# A nanobody against a DUF721 protein

An arginine stands out from one helix of the DUF721 domain-containing protein of a Bacteroidales bacterium, with a glutamate one turn away and leucines and isoleucines nearby. This mostly helical surface is the target of a nanobody, varied here by one or two swaps at a time. All structures and outcomes come from calculation, and none has been measured in the laboratory.

Target sequence: MKRTEPQSIGEVMRQAIDSLNMREGLDKARAVDAWQKIAGQHLGAACGRPTVRGNMLIIPVDSAALRQELNLRRSSILRDINARVGSEIISEIRFVGTRKPWA

Starting nanobody: QVQLQESGGGLVQAGGSLRLSCAASGRTFSSLAMGWFRQAPGKEREFVAAIQSSGGGTYDADSVKGRFAISRDNAKNTVYLQMNSLKPEDTAVYYCAATRSRFLFGSPYFYDYWGQGTQVTVSS

Structure prediction before any mutation:
């Protein structure tokens, strides 16, 4: 941003917004990847596909016992995810049940 | 509390074998799941293998499957890592770890107790 090219204030602001949006998208993808590396193949097979909603990482976990174990370690997992990404794009992790009510 | 001490590391040529041992102190060894992790310089600590407290179930990382085998002897409070067909890429400090969890995790953040590590160097 040290070049002195003539640009309108609107153009500079739009370029900055586009760069921030792309960075956020990459950081969220990195957060999903970070979770998968932390979980490993063993734990990852016991969990469903992660999703990101806003700044919340949502991880389906069918086993209630496993959800409880993961919840006890939530802060450490979150800290590691954000350290691996290099930003605090994720502020919350939710381990949710996948069981649907049945008749 | 549990204290863990690794031994058996050293220098070995590619294709060779080593057996790592981890001695545990404390009364709770038989109730702990055990794992091996490794860390090469400049890299993150990587899961290698884990074994249930009973010795009945094991879980190996893909990178070592078929070459490394974890085992335990609860009478001796010891866990082992047999490493065969060693490659230069296996060069790392190897750490023994223990957890109270009922689940075999492939992540270091689920392990509560750690040894000081033993160096394994595989020359090409």
């Amino acid at each position: 941003m040290k070049r002195t090219e003539p640009q309108s204030i609107g153009e500079v602001m739009r370029q900055a917004i586009d760069s921030l949006n792309m960075r956020e998208g990459l950081d969220k993808a990195r957060a999903v990847d970070a979770w998968q590396k932390i979980a490993g193949q063993h734990l990852g097979a016991a969990c469903g596909r992660p999703t990101v909603r806003g700044n919340m990482l949502i991880i389906p976990v069918d086993s209630a016992a496993l959800r409880q174990e993961l919840n006890l370690r939530r802060s450490s997992i979150l800290r590691d995810i954000n350290a691996r990404v290099g930003s605090e794009i994720i502020s919350e992790i939710r381990f949710v049940g996948t069981r649907k009510p049945w008749a | 509390q549990v204290q863990l001490q690794e031994s058996g590391g050293g220098l070995v040529q590619a294709g060779g074998s080593l057996r790592l041992s981890c001695a545990a102190s404390g009364r709770t060894f038989s109730s702990l799941a055990m794992g091996w992790f490794r860390q090469a310089p400049g890299k993150e600590r990587e899961f290698v293998a884990a074994i249930q407290s009973s010795g009945g179930g094991t879980y190996d990382a893909d990178s070592v499957k078929g070459r490394f085998a974890i085992s335990r002897d609860n009478a001796k409070n010891t866990v082992y890592l047999q490493m065969n067909s060693l490659k230069p890429e296996d060069t790392a400090v190897y750490y023994c770890a223990a957890t109270r969890s009922r689940f075999l995790f492939g992540s270091p953040y689920f392990y509560d107790y750690w040894g000081q590590g033993t160096q394994v160097t595989v020359s090409s």

Numbering runs sequentially along each chain and follows no antibody convention. Every residue mentioned from position 99 onward lies in the binder's CDR3 loop.

At the start, CDR3 supplies most of the contacts. F103 rests on the target's A65 and L66, F105 on its L43, L66 and E69, and F110 among its L43, L70, R73 and I77. Y109 meets the target's I38 and D80, and D112 forms a salt bridge with that prominent arginine, R73. Each variant is built from and compared with the reference, the best design so far, which is initially this starting nanobody.

## The H42 edge and the CDR3 loop

Swapping Y59->N in CDR2 together with L104->S leaves predicted affinity essentially unchanged. N59 keeps the tyrosine's hydrogen bonds to the backbone of the target's Q41 and H42, while S104 gives up the leucine's hold on H42 and only grazes A39 and L43. The binder shifts, its D62 gaining a salt bridge with the target's K37 while F110 loses touch with L43. Gains and losses seem to cancel, and the reference stays.

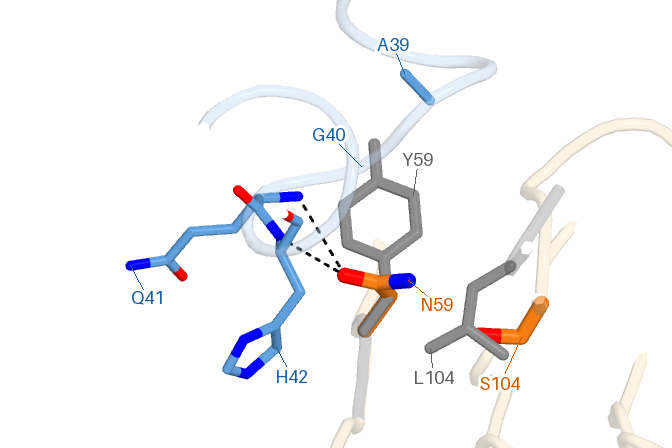
Y59->N and L104->S near the target's G40, Q41 and H42, with the old binder laid onto the new pose, old side chains in gray, new ones in orange and target residues in blue. Throughout, dashed lines are the polar contacts of just the one model drawn; the text counts only contacts that most of the models share.

The S101->N variant is a poorer predicted binder. The serine just brushes the target's E69, and with asparagine the complex cannot be modelled reliably. The larger amide may lack room, but there are no contacts to confirm this.

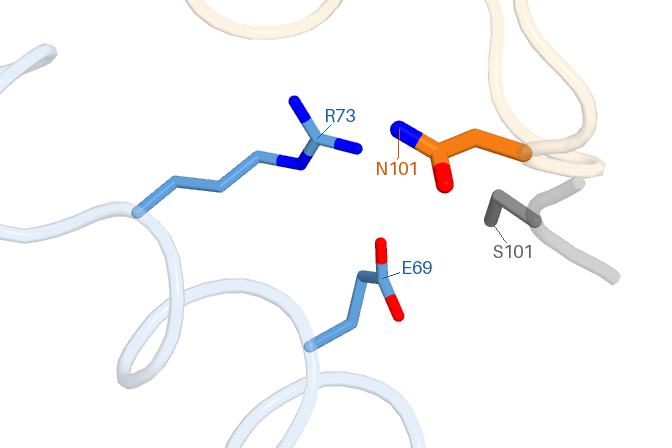
S101->N beside the target's E69 and R73.

Together, G106->S and F110->E are predicted to destabilize the complex. No trustworthy pose emerges. G106 has only a faint contact with the target's I38 and A39, whereas F110 sits in a largely hydrophobic patch where a carboxylate would be costly to bury. That makes the glutamate the likelier cause, though the pair does not isolate it.

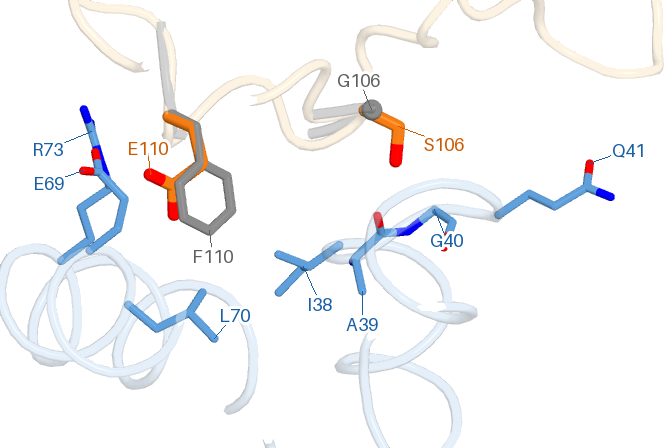
G106->S and F110->E laid onto the earlier pose, near the target's I38, A39, L70 and R73.

## The turn at G40 and its surroundings

With G106->D alone, predicted affinity is higher. Where glycine offers almost nothing, aspartate lies against the target's G40, Q41 and H42 and hydrogen-bonds to the backbone of the latter two. These residues begin a helix, and the free backbone NH groups at a helix's start are natural partners for a short, negative side chain. Such capping probably explains the gain, and this variant becomes the reference.

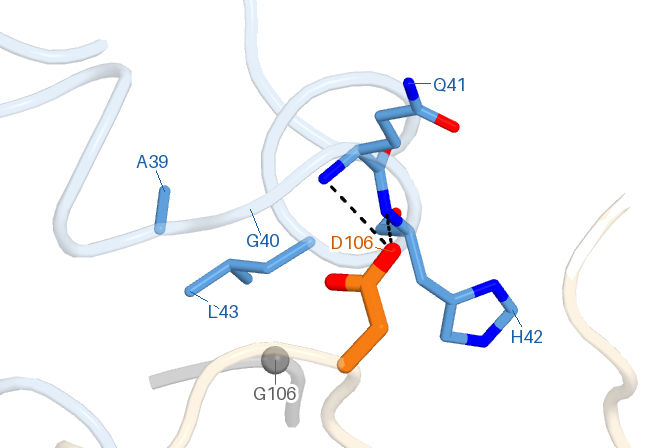
G106->D at the target's G40, Q41 and H42.

The modelled interaction gets much weaker when D106->L is combined with D112->K. The binder has no dependable placement, and either swap could be responsible. Leucine cannot accept the backbone hydrogen bonds that D106 makes, and lysine brings a positive charge to the position that paired with the target's R73.

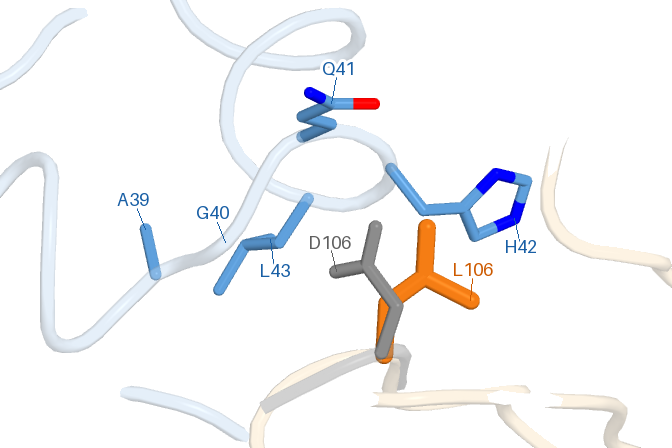
D106->L laid onto the earlier pose, beside the target's G40, Q41 and H42.

The variant carrying S101->F and F103->I is far inferior by the score. In the reference, S101 hydrogen-bonds to the target's E69, and F103 spans its A65, L66 and E69. F101 leans against E69 and R73 but cannot make that bond, I103 reaches only L66, and the binder's F110 loses contact with R73. Both positions give something up, so the blame cannot be divided here.

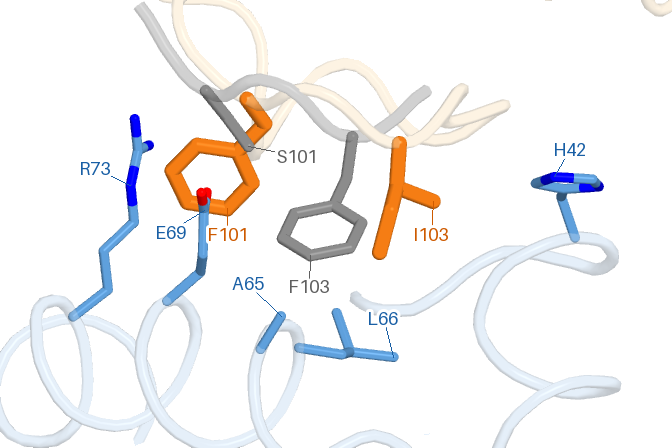
S101->F and F103->I near the target's A65, L66, E69 and R73.

Pairing Y59->T with L104->Y gives a much poorer predicted binder. Both original residues border the target's H42, the tyrosine resting against it and the leucine now only skimming it. Threonine may be too short to reach, or the new ring at 104 too bulky, but the pose is too uncertain to tell.

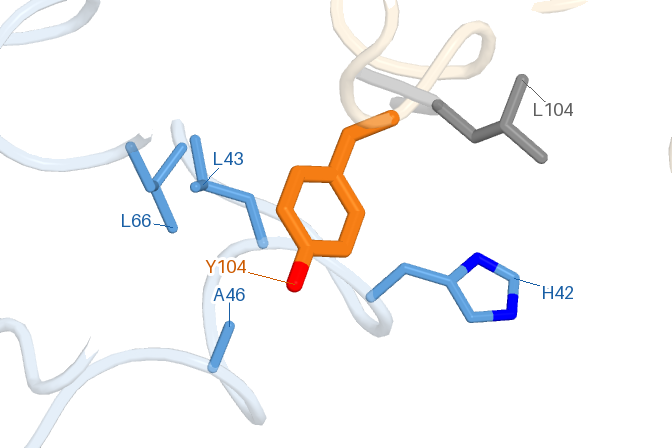
L104->Y near the target's H42, L43, A46 and L66.

D106->E lowers predicted affinity. Glutamate keeps the charge and the hydrogen bond to the target's Q41 backbone, but loses the bond to the H42 backbone and the contact with G40. A new bond from the binder's Y59 to H42 does not compensate. One extra methylene apparently carries the carboxylate beyond its best position.

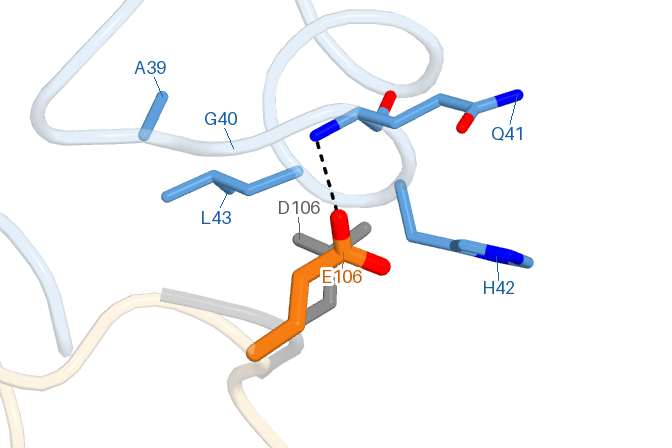
D106->E at the target's G40, Q41 and H42.

## The hydrophobic patch and its rim

For F110->I, the modelled interaction is much weaker. In the reference, the phenylalanine ring touches the target's I38, L43, L70 and R73, and the isoleucine variant yields no credible pose. Hydrophobicity alone seems insufficient here, since a smaller, branched side chain is unlikely to cover what a flat ring does.

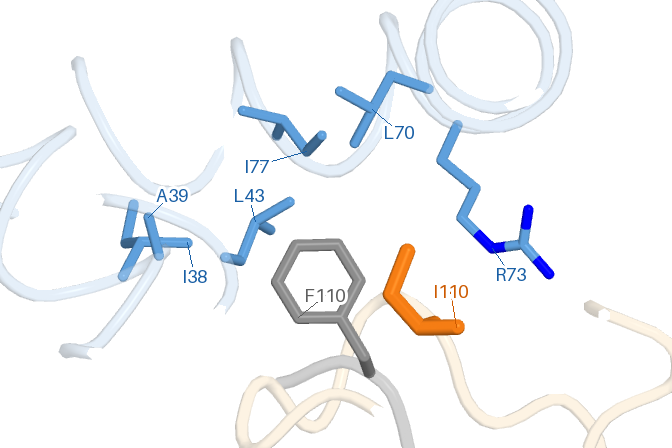
F110->I among the target's I38, L43, L70, R73 and I77.

The D106->Y variant is inferior by the score. Tyrosine touches only the target's H42 and makes neither of aspartate's backbone hydrogen bonds. The backbone of the binder's R102 and F103 gains bonds to the target's E69, while F105 loses L43. As with glutamate, a longer side chain appears to fit the start of the helix less well.

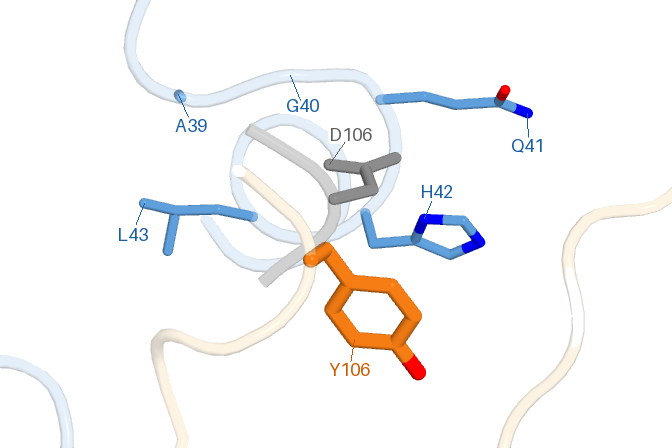
D106->Y beside the target's G40, Q41 and H42.

Combining S107->G with F110->L is predicted to destabilize the complex. Glycine drops the serine's hydrogen bond to the backbone of the target's I38. Leucine keeps I38 and R73 and adds I77 and a backbone bond to R73, but no longer reaches L43 or L70. The missing hydroxyl, the missing ring or both could account for the decline.

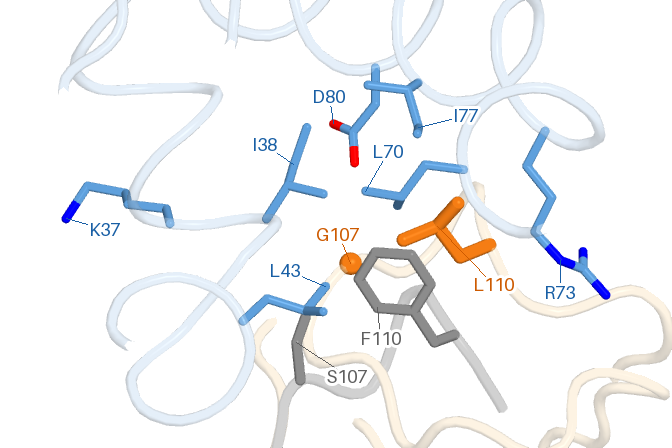
S107->G and F110->L near the target's I38, L43, L70, R73 and D80.

L104->T with F110->W produces a better predicted binder. Threonine turns a glancing contact with the target's H42 into a hydrogen bond. Tryptophan retains the phenylalanine's partners and extends to the target's W35, A39 and I77, with hydrogen bonds to the I38 backbone and, from its own backbone, to R73. An indole offers both a broad surface and an NH donor, which plausibly suits this patch. Neither swap is tested alone, so the credit belongs to the pair, and both enter the reference.

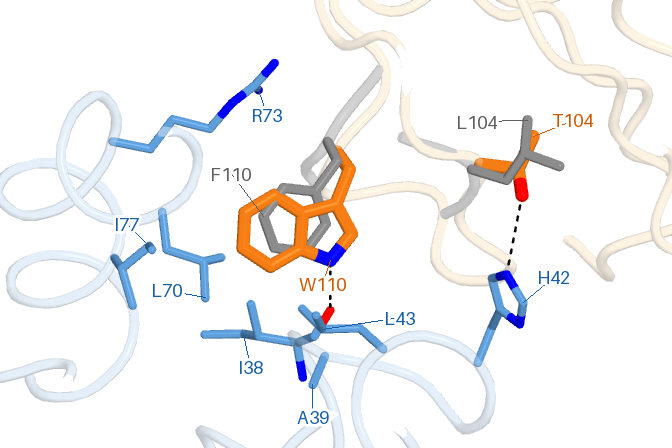
L104->T and F110->W with the target's I38, A39, H42, L43, L70, R73 and I77.

## The helix bearing E69 and R73

Predicted affinity is far lower after S101->D. The serine lies against the target's E69, and aspartate puts a negative charge close to that carboxylate. It does form a salt bridge with R73, but the binder loses the bond from T99 to R73, the bond from T104 to H42 and the contact of W110 with W35. Repulsion and a disturbed loop probably outweigh the new ion pair.

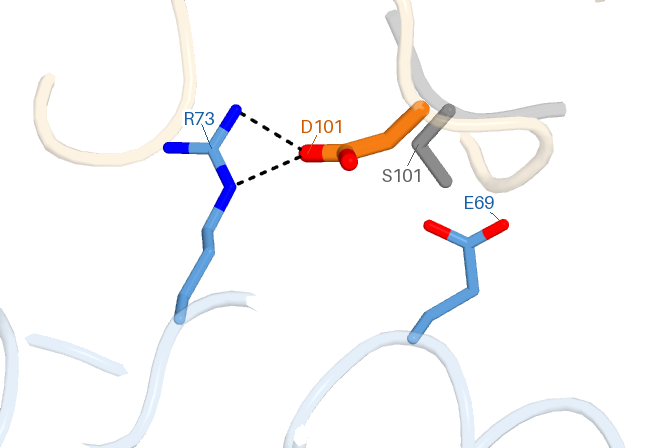
S101->D near the target's E69 and R73.

F103->L makes the modelled interaction much weaker. Phenylalanine covers the target's A65, L66 and E69, but leucine touches only L66, and the binder's S101 also stops resting on E69. This stretch of helix seems to call for the breadth of a ring.

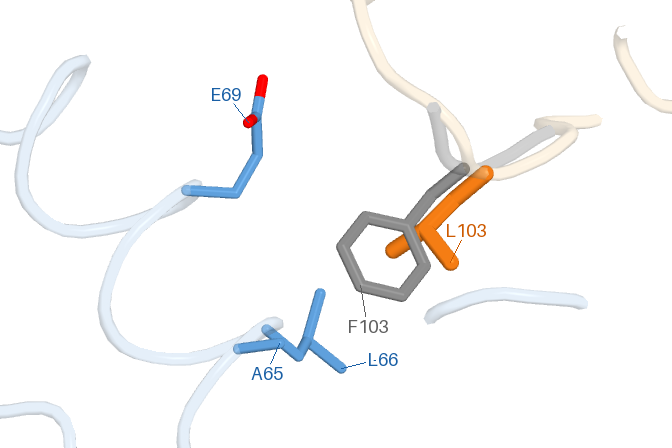
F103->L against the target's A65, L66 and E69.

The swap D112->T is predicted to stabilize the complex. It removes the salt bridge with the target's R73, and threonine finds no lasting partner on the target. The binder's T99 also loses its bond to R73, so the contacts do not explain the gain. An exposed salt bridge can be worth little once the cost of shedding water is paid, which may be why this one is dispensable. T112 is carried into the reference.

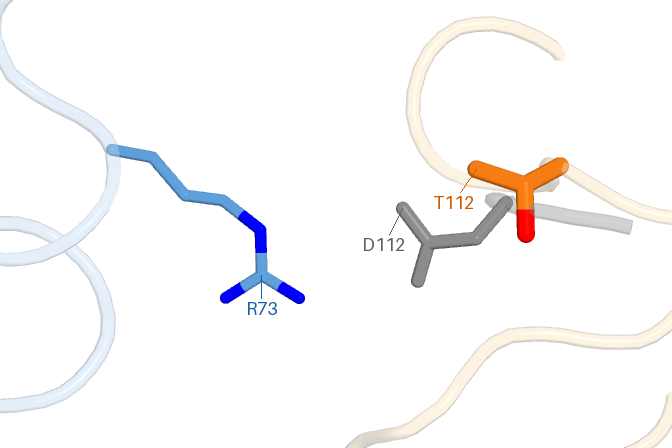
D112->T near the target's R73.

With F103->R, the variant is far inferior by the score. Arginine might be expected to pair with the target's E69, yet it touches only L66 and gives up both A65 and E69. The binder's Y109 gains hydrogen bonds to the target's S76 and I77, to no net benefit. A flexible, charged chain appears to be a poor substitute for the ring.

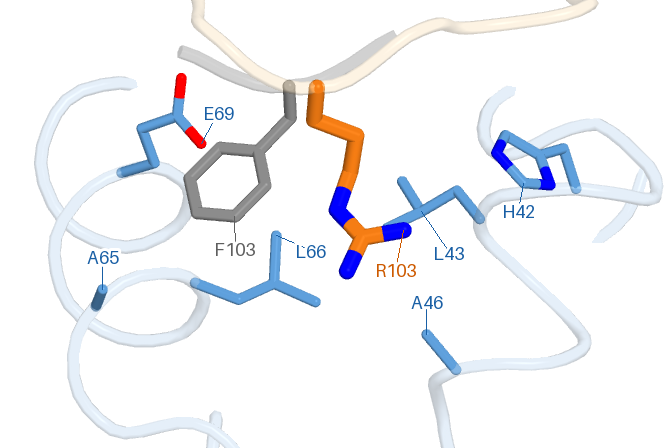
F103->R near the target's A65, L66 and E69.

On its own, F103->I yields a much poorer predicted binder. Isoleucine holds the target's L66 and E69 but misses A65, and the binder's T104 loses its bond to H42. This swap could therefore explain much of the earlier decline seen alongside S101->F. The similar results for leucine, arginine and isoleucine suggest that the ring's shape matters.

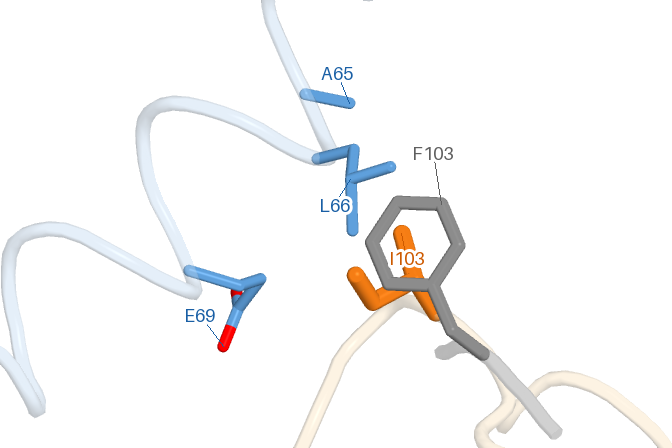
F103->I against the target's A65, L66 and E69.

S101->T weakens the modelled interaction. Threonine retains a hydroxyl but loses serine's hydrogen bond to the target's E69 and only brushes R73. The neighbouring residues rearrange: the binder's R102 gains a salt bridge with E69, while F103 leaves A65, T104 loses its bond to H42 and F105 leaves L43. Even an added methyl group seems enough to unsettle the loop.

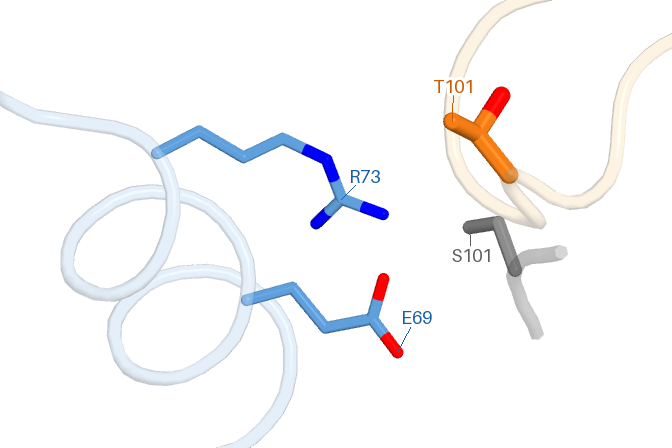
S101->T beside the target's E69 and R73.

## What the target wants

The best design overall carries L104->T, G106->D, F110->W and D112->T. It is a far better predicted binder than the starting nanobody, although its modelled interface is only moderately certain.

Final sequence: QVQLQESGGGLVQAGGSLRLSCAASGRTFSSLAMGWFRQAPGKEREFVAAIQSSGGGTYDADSVKGRFAISRDNAKNTVYLQMNSLKPEDTAVYYCAATRSRFTFDSPYWYTYWGQGTQVTVSS

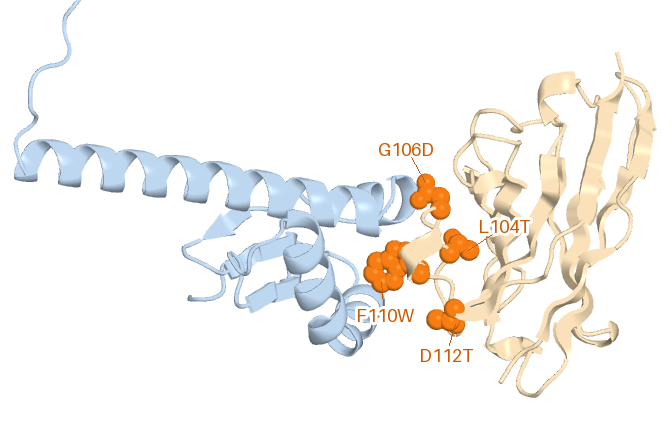
The whole final complex, with the target in pale blue, the binder in pale orange and the side chains that differ from the start as orange spheres.

The predictions favor aromatic rings at two binder positions. At 110, a large ring suits the patch formed by the target's I38, L43, L70, R73 and I77, and tryptophan does best, in combination with T104. At 103, phenylalanine spreads across the target's A65, L66 and E69. Aliphatic or charged replacements fare worse at both positions, though some are seen only in pairs.

Around these rings, the predictions favor short polar side chains: aspartate at 106 for the backbone of the target's Q41 and H42, serine at 101 for its E69, and threonine at 104 for its H42. Y59, F105, S107 and Y109 also contribute contacts, but none is tested alone.

By the same predictions, a design should avoid longer side chains at 106 and anything larger than serine at 101, especially a negative charge beside the target's E69. Salt bridges to the target's R73 are not worth pursuing for their own sake: the variant that adds one at 101 does much worse, and neutral threonine at 112 is favored over the aspartate that makes one.